Biochemist: The target is ClpS, a bacterial adapter that delivers substrates to the Clp protease.

Its sequence is: MGASTSTIQKTRVKVKEPKRYKVIMHNDDFTSMEFVIFVLMNIFNKNEMEANDLMMKVHKGGSAIVGTYSYDIAKSKMEKTTALARQEGFPFKVTIEVV

The starting nanobody is: EVQLVESGGGVVQPGGSLRLSCAASGFTFSNHFMSWVRQAPGKGPEWVSSITPSGSGTYYADSVKGRFTISRDNSKNTLYLQMNSLRPEDTALYYCAREHRIGPAAIDKSSQGTLVTVSS

This is the structural model for those sequences.
């Protein structure tokens, strides 16, 4: 009677790819252009030209998608931006949406 | 005192060209987004074009893209608008403006305006 060898077969469960979330900046009448550019460069890692373009989209178009991330990253960037805005006294609105 | 003084308006035939200038004083011109705004008779203000503080980025309303060119010379504290292929609907009071905030109430200083009339 031969020795039984059990092989632990790793069941490959297909993990559903995480949903991606777009971060959206919204227009208002109080937030400075300088603040919006600062956030785009320092929180969303945009270069100066990209930040200017996105700020102008918010300014003239009402809102702009400024990045797409996993949920946790999108939420973290939204929350950090909102906290900085409130610290400066700005009502700047940032939201996230599933792609 | 912050001053914006524009010039270069006039009467021109359809298809013609004009160049507007706006001389700035009393603030650090090179630190500000600048814009051109127009107001046609009986209408509200219409944004025409904006330019970044360095001049590296330019933005246009759809109605003027490809016909108008905004520029600036920071060494002369002067903003420009080159208007080509002018149409009767471009007839308006044109003024330059300094922008500071996002949103519809972004302008914190503007010039008095120069009239551009496009008619046969």
């Amino acid at each position: 009677m031969g020795a039984s060898t059990s092989t632990i077969q790793k069941t490959r469960v297909k993990v559903k790819e995480p949903k991606r979330y777009k971060v959206i900046m919204h227009n208002d009448d109080f937030t400075s252009m300088e603040f919006v550019i600062f956030v785009l460069m320092n929180i969303f890692n945009k270069n100066e030209m990209e930040a200017n373009d996105l700020m102008m989209k918010v300014h003239k178009g009402g809102s702009a998608i400024v990045g797409t991330y996993s949920y946790d990253i999108a939420k973290s960037k939204m929350e950090k931006t909102t906290a900085l805005a409130r610290q400066e006294g700005f009502p700047f609105k940032v939201t996230i949406e599933v792609v | 005192e912050v001053q914006l003084v524009e010039s270069g308006g006039g009467v021109v035939q359809p298809g013609g060209s004009l160049r507007l200038s706006c001389a700035a004083s009393g603030f650090t011109f090179s630190n500000h987004f600048m814009s051109w705004v127009r107001q046609a008779p009986g209408k509200g203000p219409e944004w025409v074009s904006s330019i970044t503080p360095s001049g590296s980025g330019t933005y246009y309303a759809d109605s003027v893209k490809g016909r108008f060119t905004i520029s600036r010379d920071n060494s002369k504290n002067t903003l420009y608008l080159q208007m080509n292929s002018l149409r009767p609907e471009d007839t308006a009071l044109y003024y330059c403006a300094r922008e500071h905030r996002i949103g519809p109430a972004a302008i914190d200083k503007s010039s008095q305006g120069t009239l551009v009339t496009v008619s046969s």

What is the site like?

Structural biologist: It spans a target loop, Asn27 to Ser32, and helices bearing Met33, Met55, Met56 and His59. Binder residues 100 to 105 lie along the loop, while the binder's Phe33, Trp47 and Tyr59 meet the helices. Numbering is sequential, not by an antibody scheme. All structures and binding outcomes here come from computation rather than experiment.

Biochemist: Call the best design so far the parent. How does the A106S mutant fare against it?

Structural biologist: About equally, by prediction, so the parent stays. Alanine and serine alike only graze target His59.

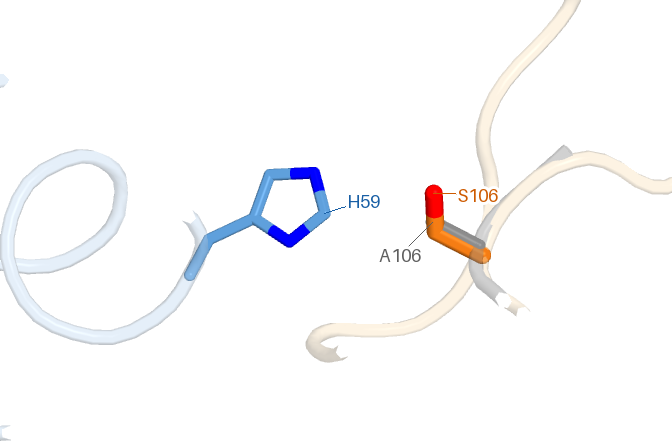
A106S beside target His59, with the old side chain gray, the new one orange and target residues blue. The close-ups each come from a single predicted structure, whose polar contacts are dashed; the discussion ignores those that don't recur across predictions.

Biochemist: Which way does F33W shift affinity?

Structural biologist: Upward; predicted affinity rises, and this becomes the parent. Binder Phe33 rests against target Met33, Ile37, Met55 and Met56. Tryptophan keeps those contacts and reaches target Asn52, so its larger ring probably covers this methionine-rich patch more fully.

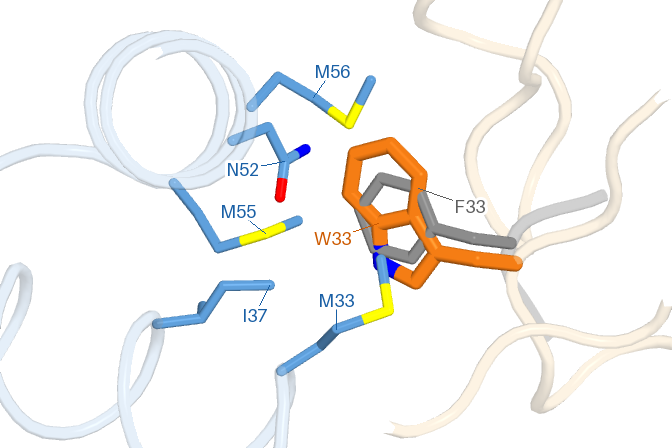
F33W with target Met33, Ile37, Asn52, Met55 and Met56.

Biochemist: Would W33F+I102N bind less well than the parent?

Structural biologist: Yes, far less well in the prediction, with no reliable placement. The parent's Ile102 sits in a pocket that includes target Val36, Met55 and Phe92. Burying polar asparagine there is probably costly, though the mutant also gives up the helpful tryptophan.

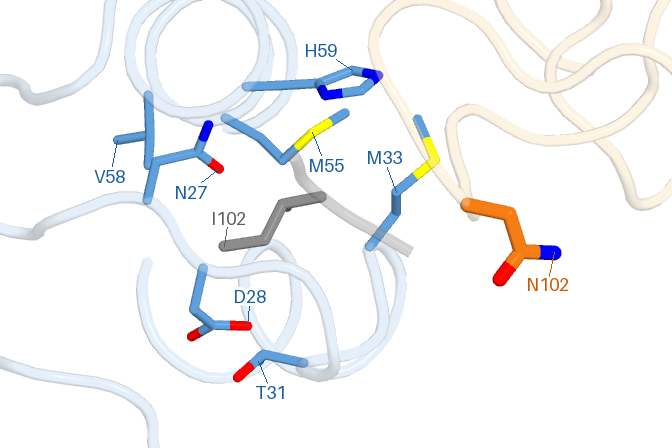
I102N laid onto the parent's pose, with target Thr31, Met33, Met55 and His59.

Biochemist: How does S50R+Y59H+E99P fare?

Structural biologist: Far worse, as modelled, and its position is uncertain. In the parent, Tyr59 hydrogen-bonds to target Asp53, while binder Glu99 bonds to target His59 and forms a salt bridge with target Lys60. Disturbing these, or crowding target Met56 with arginine, could each contribute.

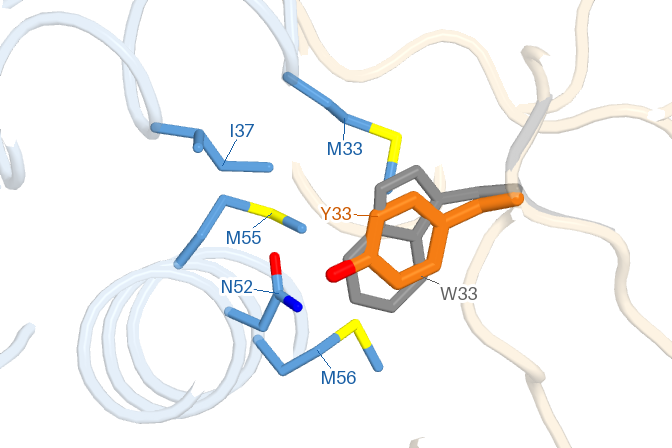
W33Y laid onto the parent's pose, with target Met33, Ile37, Asn52, Met55 and Met56.

Biochemist: Just before that mutant in the series comes W33Y+G103E, on the same parent. Which way does it shift affinity?

Structural biologist: Sharply downward, by prediction, with no dependable pose. Binder Gly103 lays its backbone against target Asn27, Asp28 and His59. Glutamate may crowd that spot and repel the nearby aspartates, but its effect cannot be separated from the ring change at binder position 33. Neither this nor the subsequent S50R+Y59H+E99P is kept.

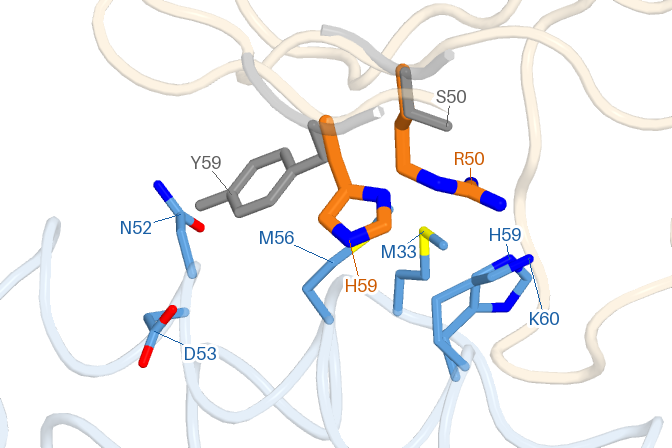
Y59H and S50R with target Asn52, Asp53, Met56, His59 and Lys60.

Biochemist: Would I102M bind less well?

Structural biologist: Yes, it is expected to bind less well. Methionine keeps the backbone hydrogen bond to target Thr31 and reaches Val58, but loses the target's Asn27, Asp28 and Phe92. Both side chains are hydrophobic, so isoleucine's branched shape seems to matter.

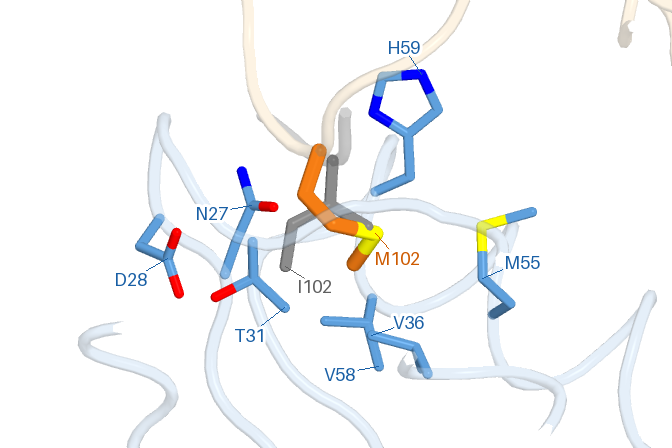
I102M with target Asn27, Asp28, Thr31, Val36, Met55 and Val58.

Biochemist: How does T52S+S56L+H100R compare with the parent?

Structural biologist: It is predicted to fare better and is carried forward. Binder Leu56 brushes target Glu48 and Met49, and binder Ser54 gains a hydrogen bond to that glutamate. Binder Ser52 eases off target Asn52, which binder Tyr59 now contacts. Binder Arg100 retains the backbone bond to target Met33, while binder Trp33 loses target Ile37. No single replacement can take the credit.

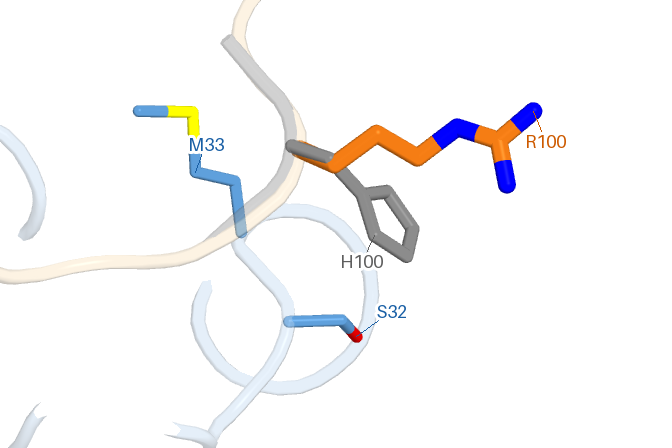
H100R with target Ser32 and Met33.

Biochemist: Which way does A106S move affinity on this parent?

Structural biologist: Upward in the prediction, so the serine is kept. It only skims target Met33 and His59, as alanine does, and binder Ile102 loses contact with that methionine. The contacts don't explain the gain.

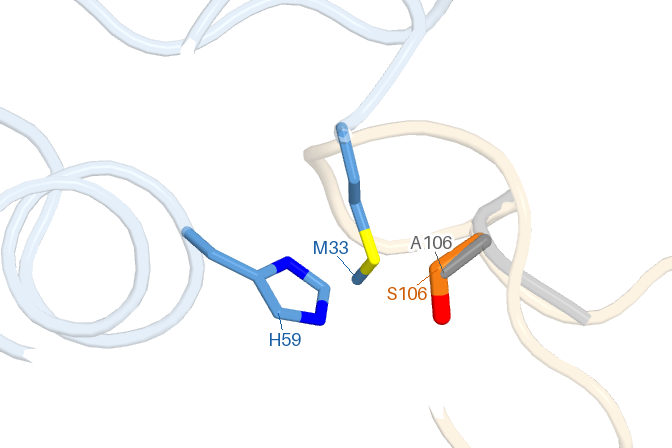
A106S with target Met33 and His59.

Biochemist: Would G103N bind less well than the parent?

Structural biologist: Yes, computed binding is far weaker. Asparagine hydrogen-bonds to target Asn27 and Asp29 and keeps the backbone bond to Asp28. However, glycine's backbone bonds to target Asn27 and His59 disappear, binder Ile102 loses target His59, and binder Pro104 loses target Asp29. A side chain here probably disturbs the fit of the whole loop.

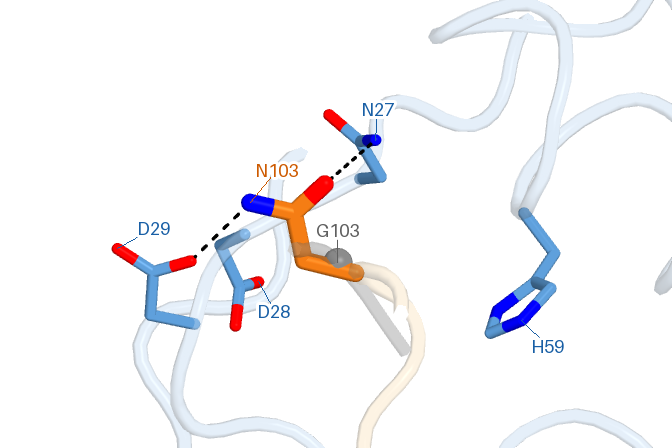
G103N with target Asn27, Asp28, Asp29 and His59.

Biochemist: How does H32Y fare?

Structural biologist: About equally in the model, and it isn't kept. Neither residue makes lasting contact with the target, although binder Ile102 regains target Met33.

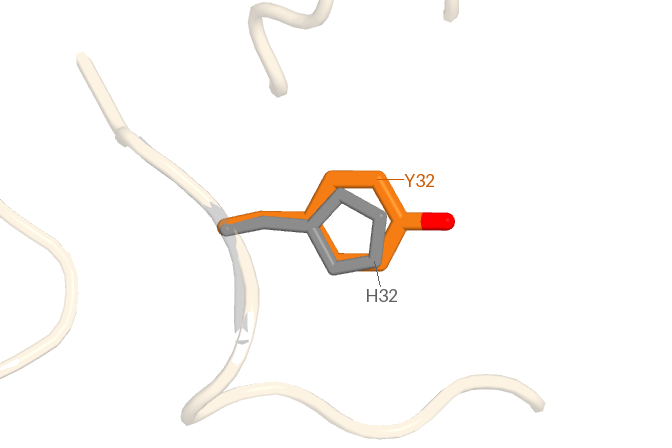
H32Y, with no target residue near enough to draw.

Biochemist: In which direction does S50Q+A105N shift affinity?

Structural biologist: Upward, by prediction, giving a new parent. Binder Gln50 settles against target Met56, which serine hardly reaches, and binder Asn105 lightly touches target Asp29. Binder Glu99 loses its hydrogen bond to target His59. The added reach may outweigh that loss, but either replacement could be responsible.

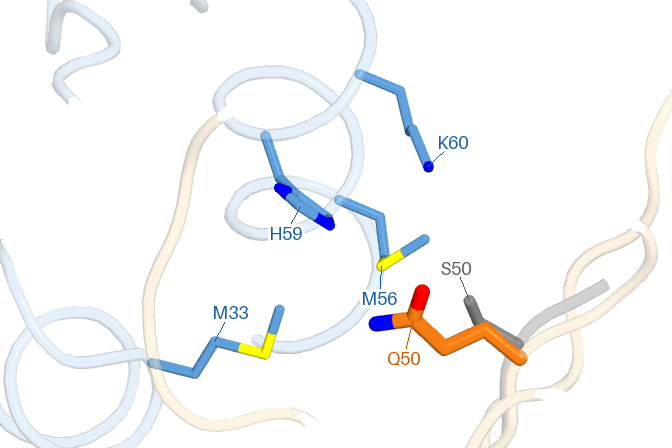
S50Q with target Met33, Met56, His59 and Lys60.

Biochemist: Would Y59R+G103Y+P104R bind less well?

Structural biologist: Yes, far less well as computed, with no trustworthy arrangement. The parent's Tyr59 lies against target Asn52, Asp53 and Met56, and its Pro104 against target Asp29. Both are replaced, and a bulky ring lands where glycine hugs the target loop. Any of these could hurt.

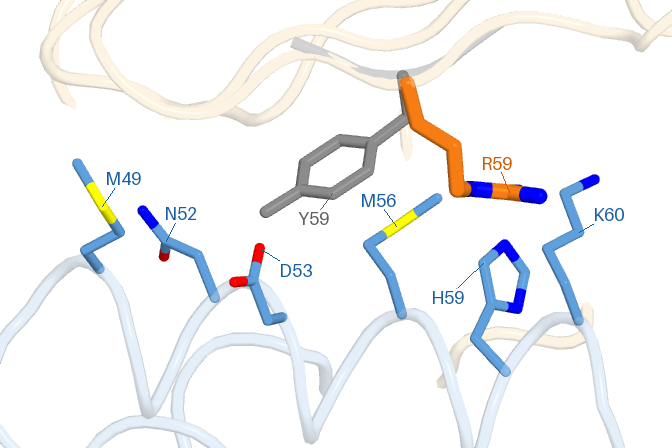
Y59R laid onto the parent's pose, with target Asn52, Asp53, Met56 and Lys60.

Biochemist: How does E99M+S106N fare against the parent?

Structural biologist: Far worse, the prediction says. Binder Met99 still contacts target Met33, but binder Asn106 has no stable contact. Binder Ile102 trades packing against target His59 for a backbone hydrogen bond, and binder Pro104 loses target Asp29. The loop apparently shifts, through either replacement or both.

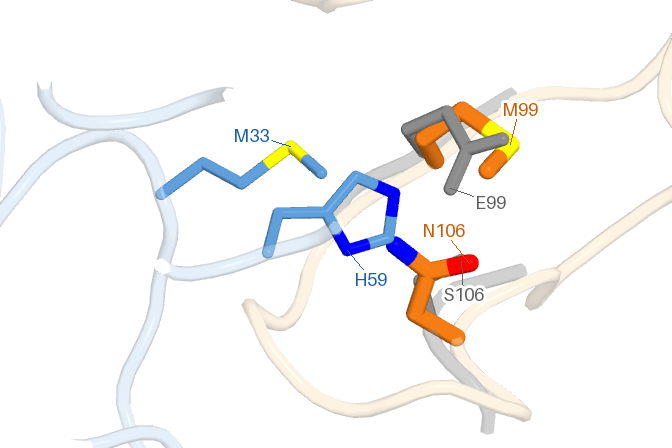
E99M+S106N with target Met33 and His59.

Biochemist: Which way does W33N take affinity?

Structural biologist: Downward; predicted affinity drops. Asparagine holds on to target Met33 but loses Asn52, Met55 and Met56. A small polar group probably cannot cover that largely hydrophobic surface.

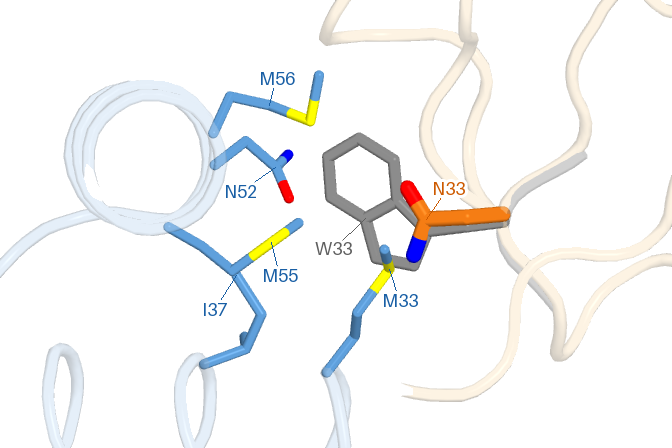
W33N with target Met33, Asn52, Met55 and Met56.

Biochemist: Would Y59Q+I102W bind less well?

Structural biologist: Yes, much less well by prediction, and no convincing pose emerges. Tryptophan may be too large for the pocket around binder Ile102, while glutamine removes the ring lying on target Asp53 and Met56. Their separate costs are unknown.

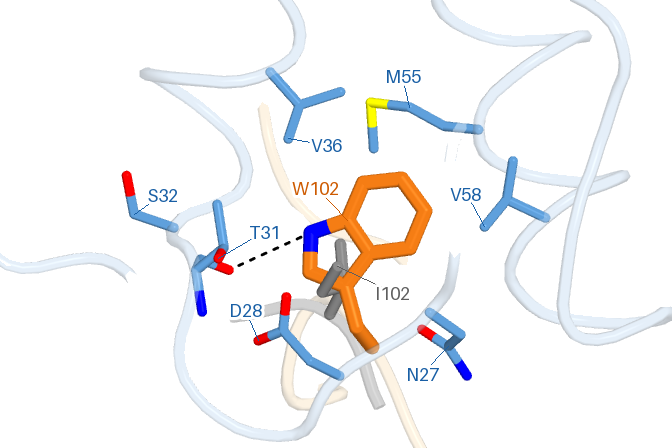
I102W with target Asn27, Thr31, Val36, Met55 and Val58.

Biochemist: How does W33Y+S106I fare?

Structural biologist: Far worse, as modelled. Binder Tyr33 hydrogen-bonds to target Asn52 and gains Ile37 but loses Met56, while binder Ile106 makes no steady contact. Binder Ile102 stops packing against target Met55 and His59, and binder Gly103 loses its bond to target Asn27. That suggests a poorly seated loop, without showing which replacement causes it.

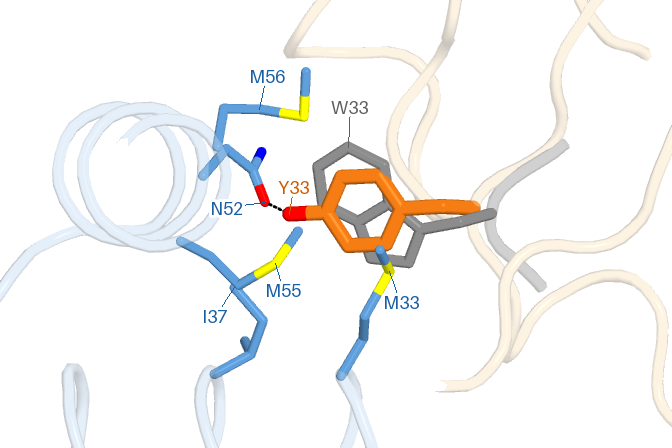
W33Y with target Met33, Ile37, Asn52, Met55 and Met56.

Biochemist: Which way does Y59F+R100G+P104G shift affinity?

Structural biologist: Steeply downward, by prediction, with no reliable pose. Phenylalanine lacks the hydroxyl that binder Tyr59 offers target Asp53. The glycines may also loosen a loop that otherwise bonds to target Met33 and rests on Asp29.

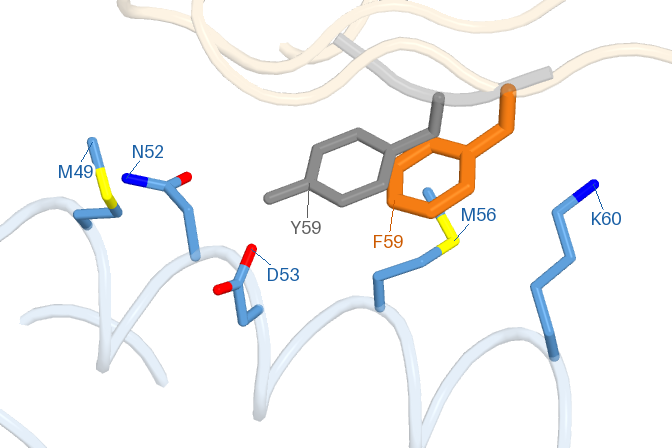
Y59F with target Met49, Asn52, Asp53, Met56 and Lys60.

Biochemist: Which design is best overall?

Structural biologist: The one carrying F33W+S50Q+T52S+S56L+H100R+A105N+A106S. It is predicted to bind far better than the start, with a confidently modelled interface.

Its sequence is: EVQLVESGGGVVQPGGSLRLSCAASGFTFSNHWMSWVRQAPGKGPEWVSQISPSGLGTYYADSVKGRFTISRDNSKNTLYLQMNSLRPEDTALYYCARERRIGPNSIDKSSQGTLVTVSS

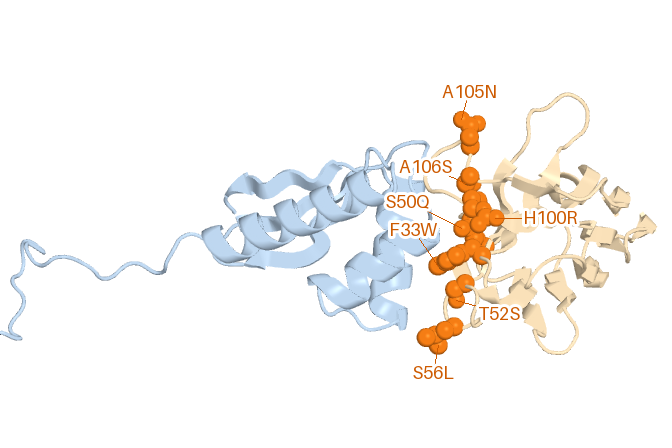
The final complex, with the target pale blue, the binder pale orange and side chains that differ from the start as orange spheres.

Biochemist: So what does this target want from a binder?

Structural biologist: The predictions favor a binder loop with branched, hydrophobic Ile102 in the pocket and Gly103 beside it, held by backbone hydrogen bonds from positions 100, 102 and 103. Over the target's methionines they favor a broad ring, binder Trp33, ahead of phenylalanine or asparagine. Binder Tyr59, bonding to target Asp53, looks worth keeping, as do binder Glu99 and Pro104, though these change only in combinations.

Around that core, the binder's Gln50 against target Met56 and its Leu56 against target Glu48 and Met49 belong to favored combinations, and its small Ser106 helps in one background only. The predictions disfavor reshaping binder Ile102, shrinking Trp33 or adding a side chain at 103, even one that makes new hydrogen bonds.